# Fitting a minibinder to dipicolinate synthase

A protein surface that mixes aromatic rings with charged groups asks two things of a binder: cover the greasy parts, and leave the charges either paired or in contact with water. This site on Streptococcus dipicolinate synthase posed that problem for a 90-residue minibinder. All structures and outcomes here came from computational predictions of the interface, with nothing measured.

The target sequence: MYQVVKMQAEFEPWWFFEDWQKNITESADFIQFDEALVCFKEEWQRLYQKLPCYQSRQTLLAAFWSSKEQYWCEECADYLQNYHSLLLLEDWEIVSQKHYIACFEQQKGLVSFSG

The starting binder: QLSERSLNEIEEEFISGNTEPAIKKLAKLLRENGFEDDAAMLEEAAEEEEAAGGGSSAPKKKLKRIFLKLFRKLEELLHRIQQAQQKRAQ

Predicted starting complex, target first:
Amino acid sequence: MYQVVKMQAEFEPWWFFEDWQKNITESADFIQFDEALVCFKEEWQRLYQKLPCYQSRQTLLAAFWSSKEQYWCEECADYLQNYHSLLLLEDWEIVSQKHYIACFEQQKGLVSFSG
Amino acid sequence: QLSERSLNEIEEEFISGNTEPAIKKLAKLLRENGFEDDAAMLEEAAEEEEAAGGGSSAPKKKLKRIFLKLFRKLEELLHRIQQAQQKRAQ
């Protein structure tokens, strides 16, 4: 069983913090990896066209964002970055290494340091 | 010692719940790269979270935010170093 998952959170998808599934906005189940991969590629391309920054991993986990989409956290006394994340999971875990796809290992728009 | 391997180790430790070792390693890397004030801020947030004893979610959220922000700062530094090295090799 494979899942293509979209979520929004103040962190990237690869952290898998406790209760991370509460941040899921959409999910779809697939029996076949190839079907899940088609869905993942379509959603990846959609996010790529909407958001200027991203970090994508060959493990089929990706985070997309815009620096304009931040919100104030009173508890933190700081702004938090919102991430639109896409995951292809195998039984709700990171896919087996045989499913890694090297061409998804790419990134754009990492935040530059300010002096 | 800033490298993909060292950052991956810190990431894996934090994800697995071994937050104390992850924080110590991140603070060490920050200091080694000239970010002493950031390292101190991270360690202070860790002490605040520990002192709260799990009774409030605010110190835990603050620690997580600071950790992720500083982890990403070193990730970006590493990226710039690697890009500079690639340009010299070409």

The binder's first and fourth helices met a target loop carrying Trp15 and Phe17. The fourth also formed salt bridges and reached the target's Gln107, Leu110 and Val111. Each mutant was made from the working design, the best so far, which was initially this starting binder.

## Ile15 to Phe

Binder Ile15, in the first helix, rested against target Trp15. With Phe there, the mutant likely ranked below the working design as a binder. No reliable bound arrangement emerged, so a poor fit for the larger ring was only a possible explanation.

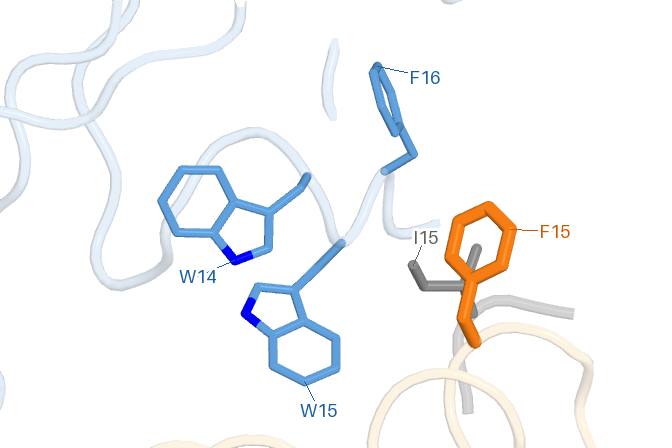
Binder Ile15 (gray) to Phe (orange), with target Trp14, Trp15 and Phe16 in blue. Throughout, dashed lines are the polar contacts of just the one model drawn; only those that persist from model to model count as bonds in the text.

## Lys61 to Asn and Glu75 to Lys

In the fourth helix, binder Lys61 formed a salt bridge with target Glu75, while the binder's own Glu75 hydrogen-bonded to target Gln55. After both mutations, the prediction was a loss in affinity. The binder's placement became uncertain. Either removing a charge or reversing one could have been responsible.

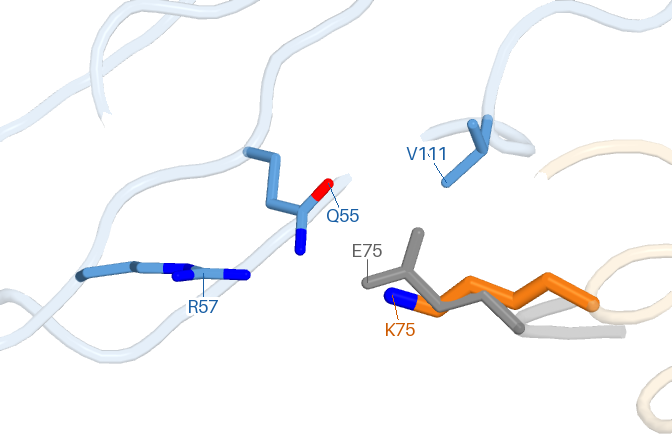
Binder Glu75 to Lys, with target Gln55, Arg57 and Val111.

## Glu76 to Phe

Binder Glu76, in the fourth helix, lay against target Leu110 and Val111 and hydrogen-bonded to the latter's backbone. In a word, the predicted effect of Phe was neutral. The ring settled against target Phe113 instead, and binder His79 lost its packing with target Gln107. The new contact may have offset those surrendered.

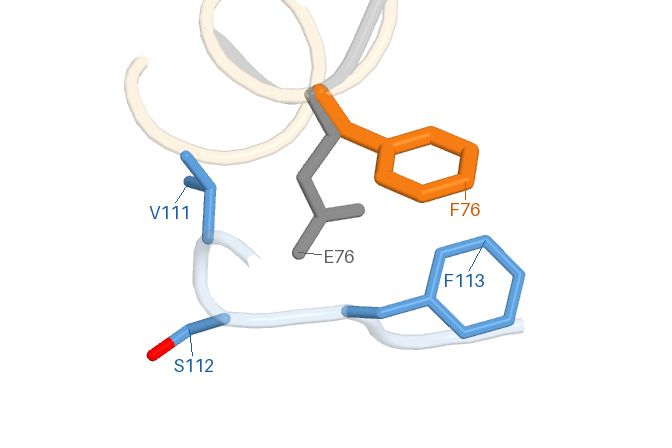
Binder Glu76 to Phe, with the old binder overlaid on the new pose, beside target Val111, Ser112 and Phe113.

## Phe71 to Met

Binder Phe71 pressed against target Trp15 from the fourth helix. With Met, the mutant was predicted to rank below the working design. It could not be placed confidently on the target. Met is hydrophobic but flexible, which suggested that a flat aromatic face mattered here.

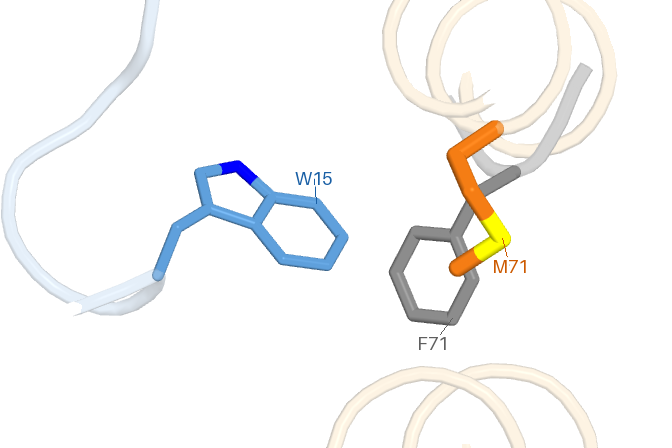
Binder Phe71 to Met, beside target Trp15.

## Leu77 to Tyr

Binder Leu77, in the fourth helix, only grazed target Phe113. After mutation to Tyr, expected affinity matched that of the working design. Tyr found no lasting contact, and binder Glu76 lost its packing against target Val111. Position 77 probably lay too far toward the edge to contribute much.

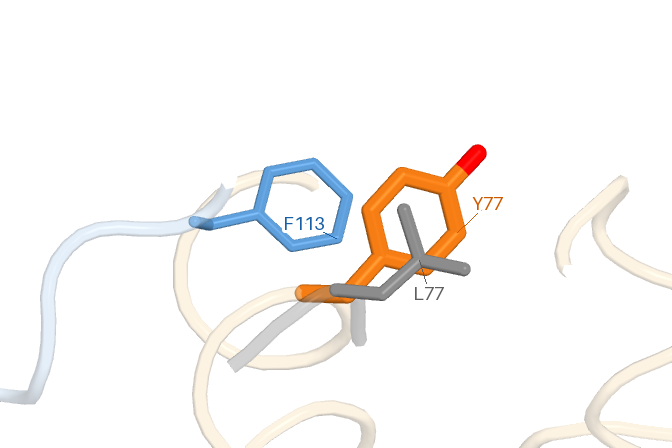
Binder Leu77 to Tyr, with target Phe113.

## Lys73 to Arg

Binder Lys73, a helical turn earlier, leaned on target Phe113. The computed verdict on Arg was neutral. It kept the positive charge but only brushed that ring, hinting that close packing there was dispensable.

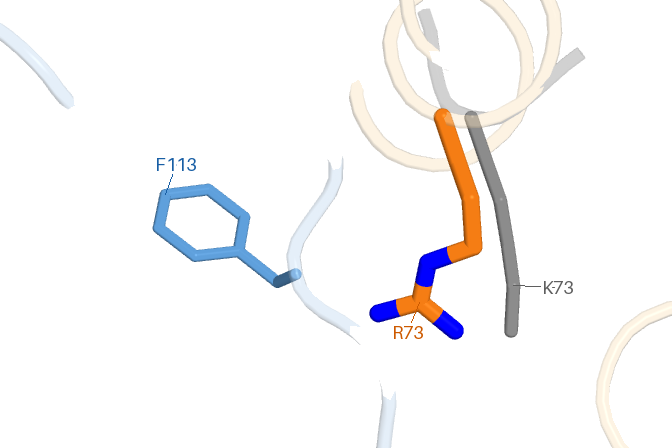
Binder Lys73 to Arg, with target Phe113.

## Phe67 to Tyr and Phe71 to Ile

Binder Phe67 and Phe71, a turn apart, both contacted target Trp15. With Tyr and Ile in their places, the binder likely ranked below the working design. No dependable complex was predicted. Losing the ring at 71 was a plausible cause, given the Met mutant, but the added hydroxyl at 67 was not tested separately.

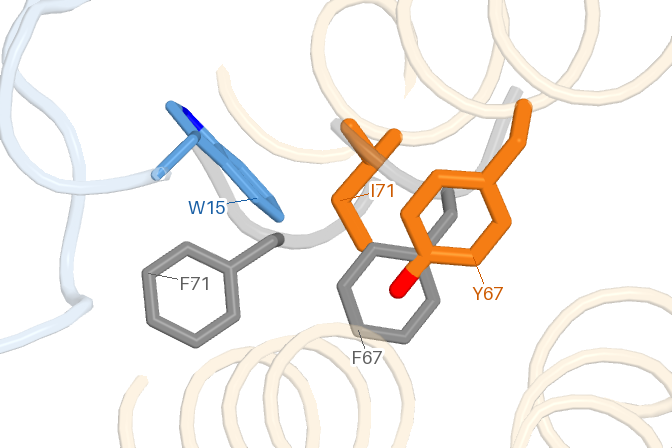
Binder Phe67 to Tyr and Phe71 to Ile, beside target Trp15.

## Leu77 to Ile

This mutation replaced binder Leu77, in glancing contact with target Phe113, with its isomer. Modelled affinity stayed level with the working design. Ile made no persistent contact. Binder Lys73 and His79 lost their packing with target Phe113 and Gln107, respectively, and binder Glu75 lost its hydrogen bond to target Gln55, suggesting that these interactions contributed little.

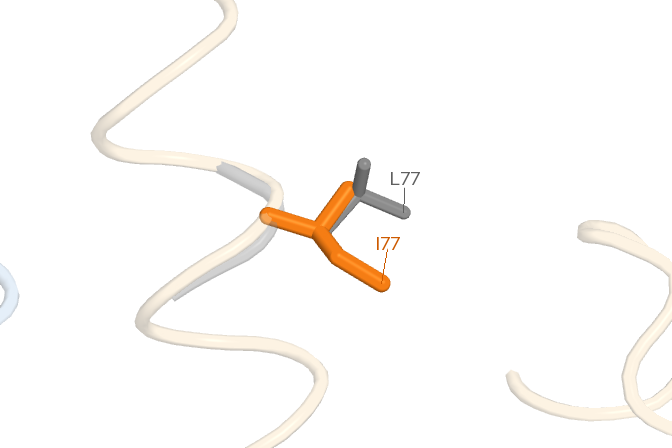
Binder Leu77 to Ile, with the old binder overlaid on the new pose.

## Phe71 to Val

Here the ring of binder Phe71, which met target Trp15, gave way to a small, branched side chain. In a word, the prediction was worse. The binding geometry was unresolved, but Val probably could not cover the tryptophan as a ring did.

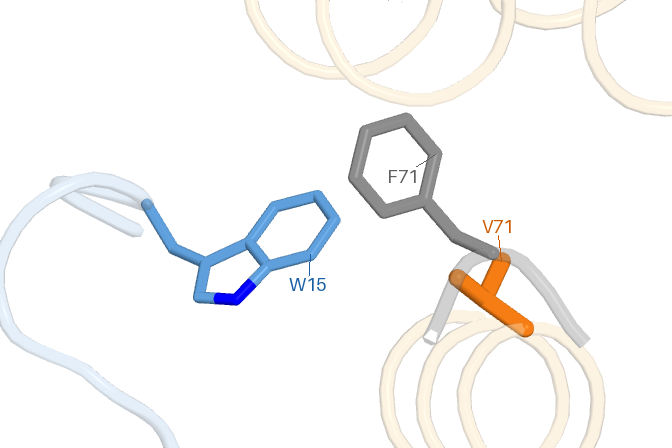
Binder Phe71 to Val, beside target Trp15.

## Arg72 to Phe

Binder Arg72, in the fourth helix, engaged the target through a salt bridge to Glu12, a hydrogen bond to Gln55 and packing against Trp65. With Phe, the mutant was expected to fall behind the working design. It had no trustworthy bound position. Phe can supply neither polar interaction, which may explain the loss.

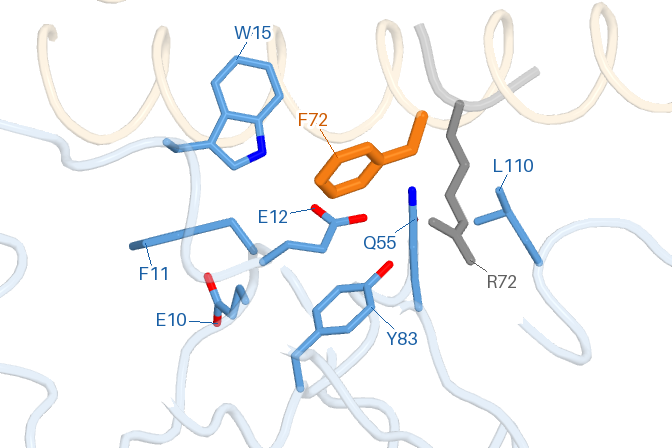
Binder Arg72 to Phe, among target residues including Glu12, Trp15, Gln55 and Tyr83.

## Leu77 to Phe

Binder Leu77, at the fringe of target Phe113, was exchanged for a plain aromatic ring. Predicted affinity was on a par with the working design. Like Tyr and Ile, Phe found no stable partner, again suggesting a peripheral position. Binder His79 gained packing with target Val111 but lost its hydrogen bond to target Gln107, while binder Lys73 and Glu75 lost their contacts with target Phe113 and Gln55.

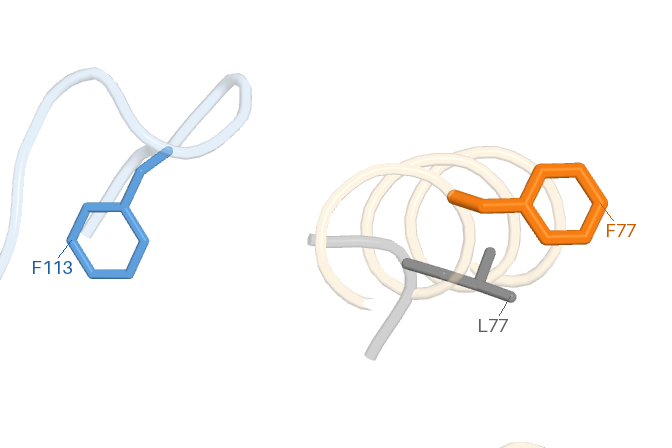
Binder Leu77 to Phe, with target Phe113.

## His79 to Gln

Binder His79, late in the fourth helix, sat against target Gln107 and hydrogen-bonded to it. The modelled effect of Gln was best described as neutral. It only skimmed target Gln107, Leu110 and Val111, and binder Lys73 and Glu75 again lost their contacts. The contacts did not explain why this cost so little.

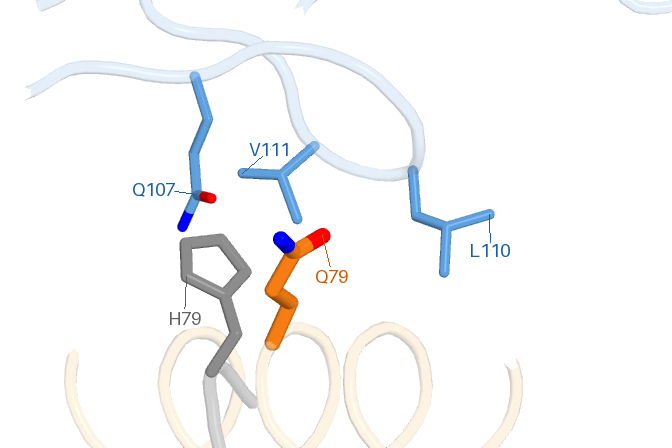
Binder His79 to Gln, with target Gln107, Leu110 and Val111.

## Glu76 to Arg

This mutation reversed the charge of binder Glu76, which contacted target Leu110 and Val111. The mutant likely ranked alongside the working design, still the starting binder. Arg lightly touched target Leu110 and Ser112, and binder Lys73 came away from target Phe113. Apparently position 76 did not require a negative charge.

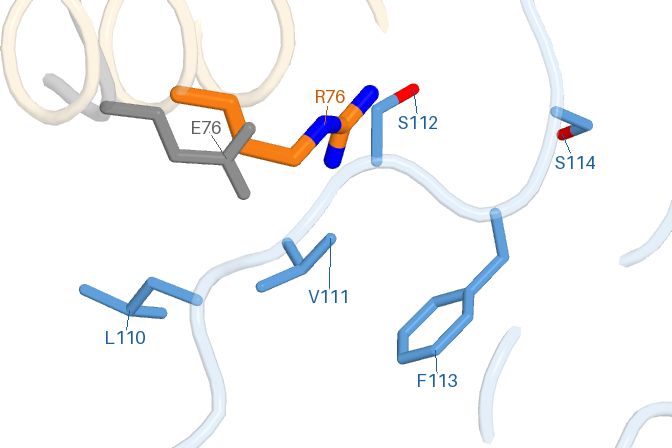
Binder Glu76 to Arg, beside target Leu110 through Ser114.

## Glu11 to Gln and Arg80 to Val

Binder Glu11, in the first helix, touched target Trp15 and formed a salt bridge with target Arg57. Binder Arg80, in the fourth, just reached target Phe113. Together the mutations gave a predicted gain in affinity, and this mutant became the working design.

Gln11 kept the tryptophan contact without the salt bridge, Val80 grazed target Val111, and binder Glu75 lost its hydrogen bond to target Gln55. These changes did not explain the gain, and neither mutation could be credited alone.

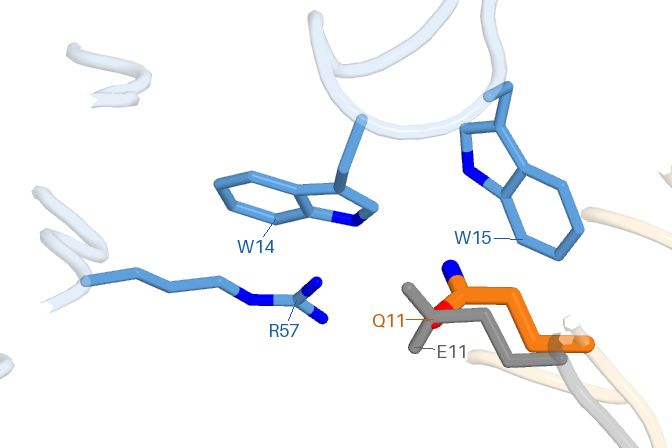
Binder Glu11 to Gln, with target Trp14, Trp15 and Arg57.

## His79 to Tyr

In the new working design, binder His79 hydrogen-bonded to target Gln107 and lay against both it and target Val111. In a word, the prediction for Tyr was better, and it was carried forward. Tyr gave up the hydrogen bond but spread across target Gln107, Leu110 and Val111. Its larger ring probably covered this partly greasy patch more fully than His or Gln could.

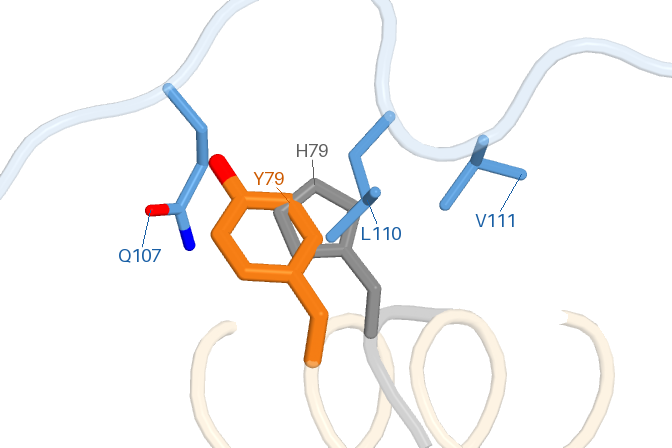
Binder His79 to Tyr, with target Gln107, Leu110 and Val111.

## Phe71 to Trp

Binder Phe71 still rested on target Trp15. With Trp in its place, the mutant likely ranked above the working design, and the mutation was kept. The new ring had the same partner, and its broader aromatic face plausibly offered what Met, Ile and Val lacked.

Changes elsewhere may also have helped. Binder Ile15 gained contact with target Phe17, while binder Glu75 recovered its hydrogen bond to target Gln55 and no longer sat near the like charge of target Glu12.

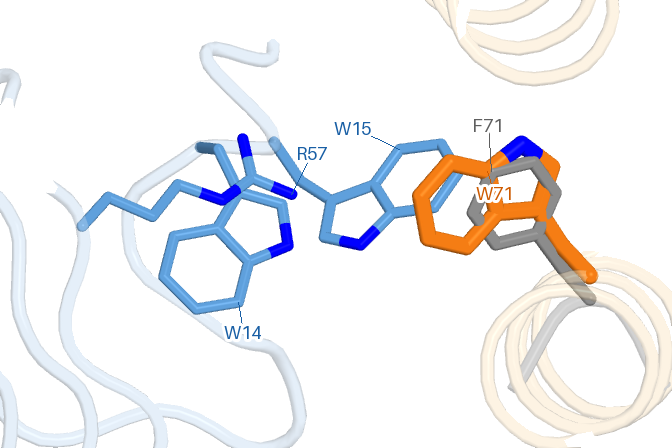
Binder Phe71 to Trp, with target Trp14, Trp15 and Arg57.

## The resulting design

The best design combined Glu11 to Gln, Phe71 to Trp, His79 to Tyr and Arg80 to Val. It was predicted to be a far better binder than the start, with a confidently modelled interface.

Its sequence: QLSERSLNEIQEEFISGNTEPAIKKLAKLLRENGFEDDAAMLEEAAEEEEAAGGGSSAPKKKLKRIFLKLWRKLEELLYVIQQAQQKRAQ

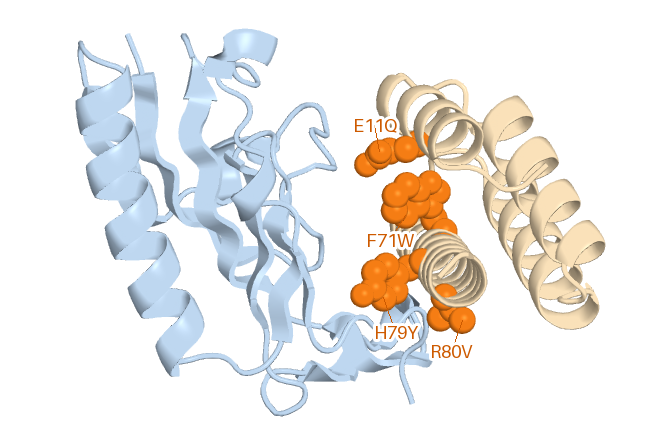
The final complex, with the target in pale blue, the binder in pale orange and the mutated side chains as orange spheres.

## What this target wants

The predictions favored a hydrophobic cradle around target Trp15 and Phe17, built from binder Phe14, Ile15, Phe67, Leu68 and a large aromatic residue at 71, with Trp the best tried. They also favored Tyr at binder position 79, against target Gln107 and Leu110, and binder Gln11 and Val80 as a pair.

Complementary charges flanked that packing in the final model. Binder Arg72 paired with target Glu12, binder Arg65 and Lys69 with target Asp78, and binder Glu75 with target Arg57, although positions 65 and 69 were never varied.

On the binder, the predictions argued against nonaromatic residues at 71, Phe at 15 or 72, and Asn61 combined with Lys75. Positions 73, 76 and 77 tolerated the substitutions tried without benefiting. Adding aromatic bulk was predicted to help only at 71 and 79, where a ring already lay against the target.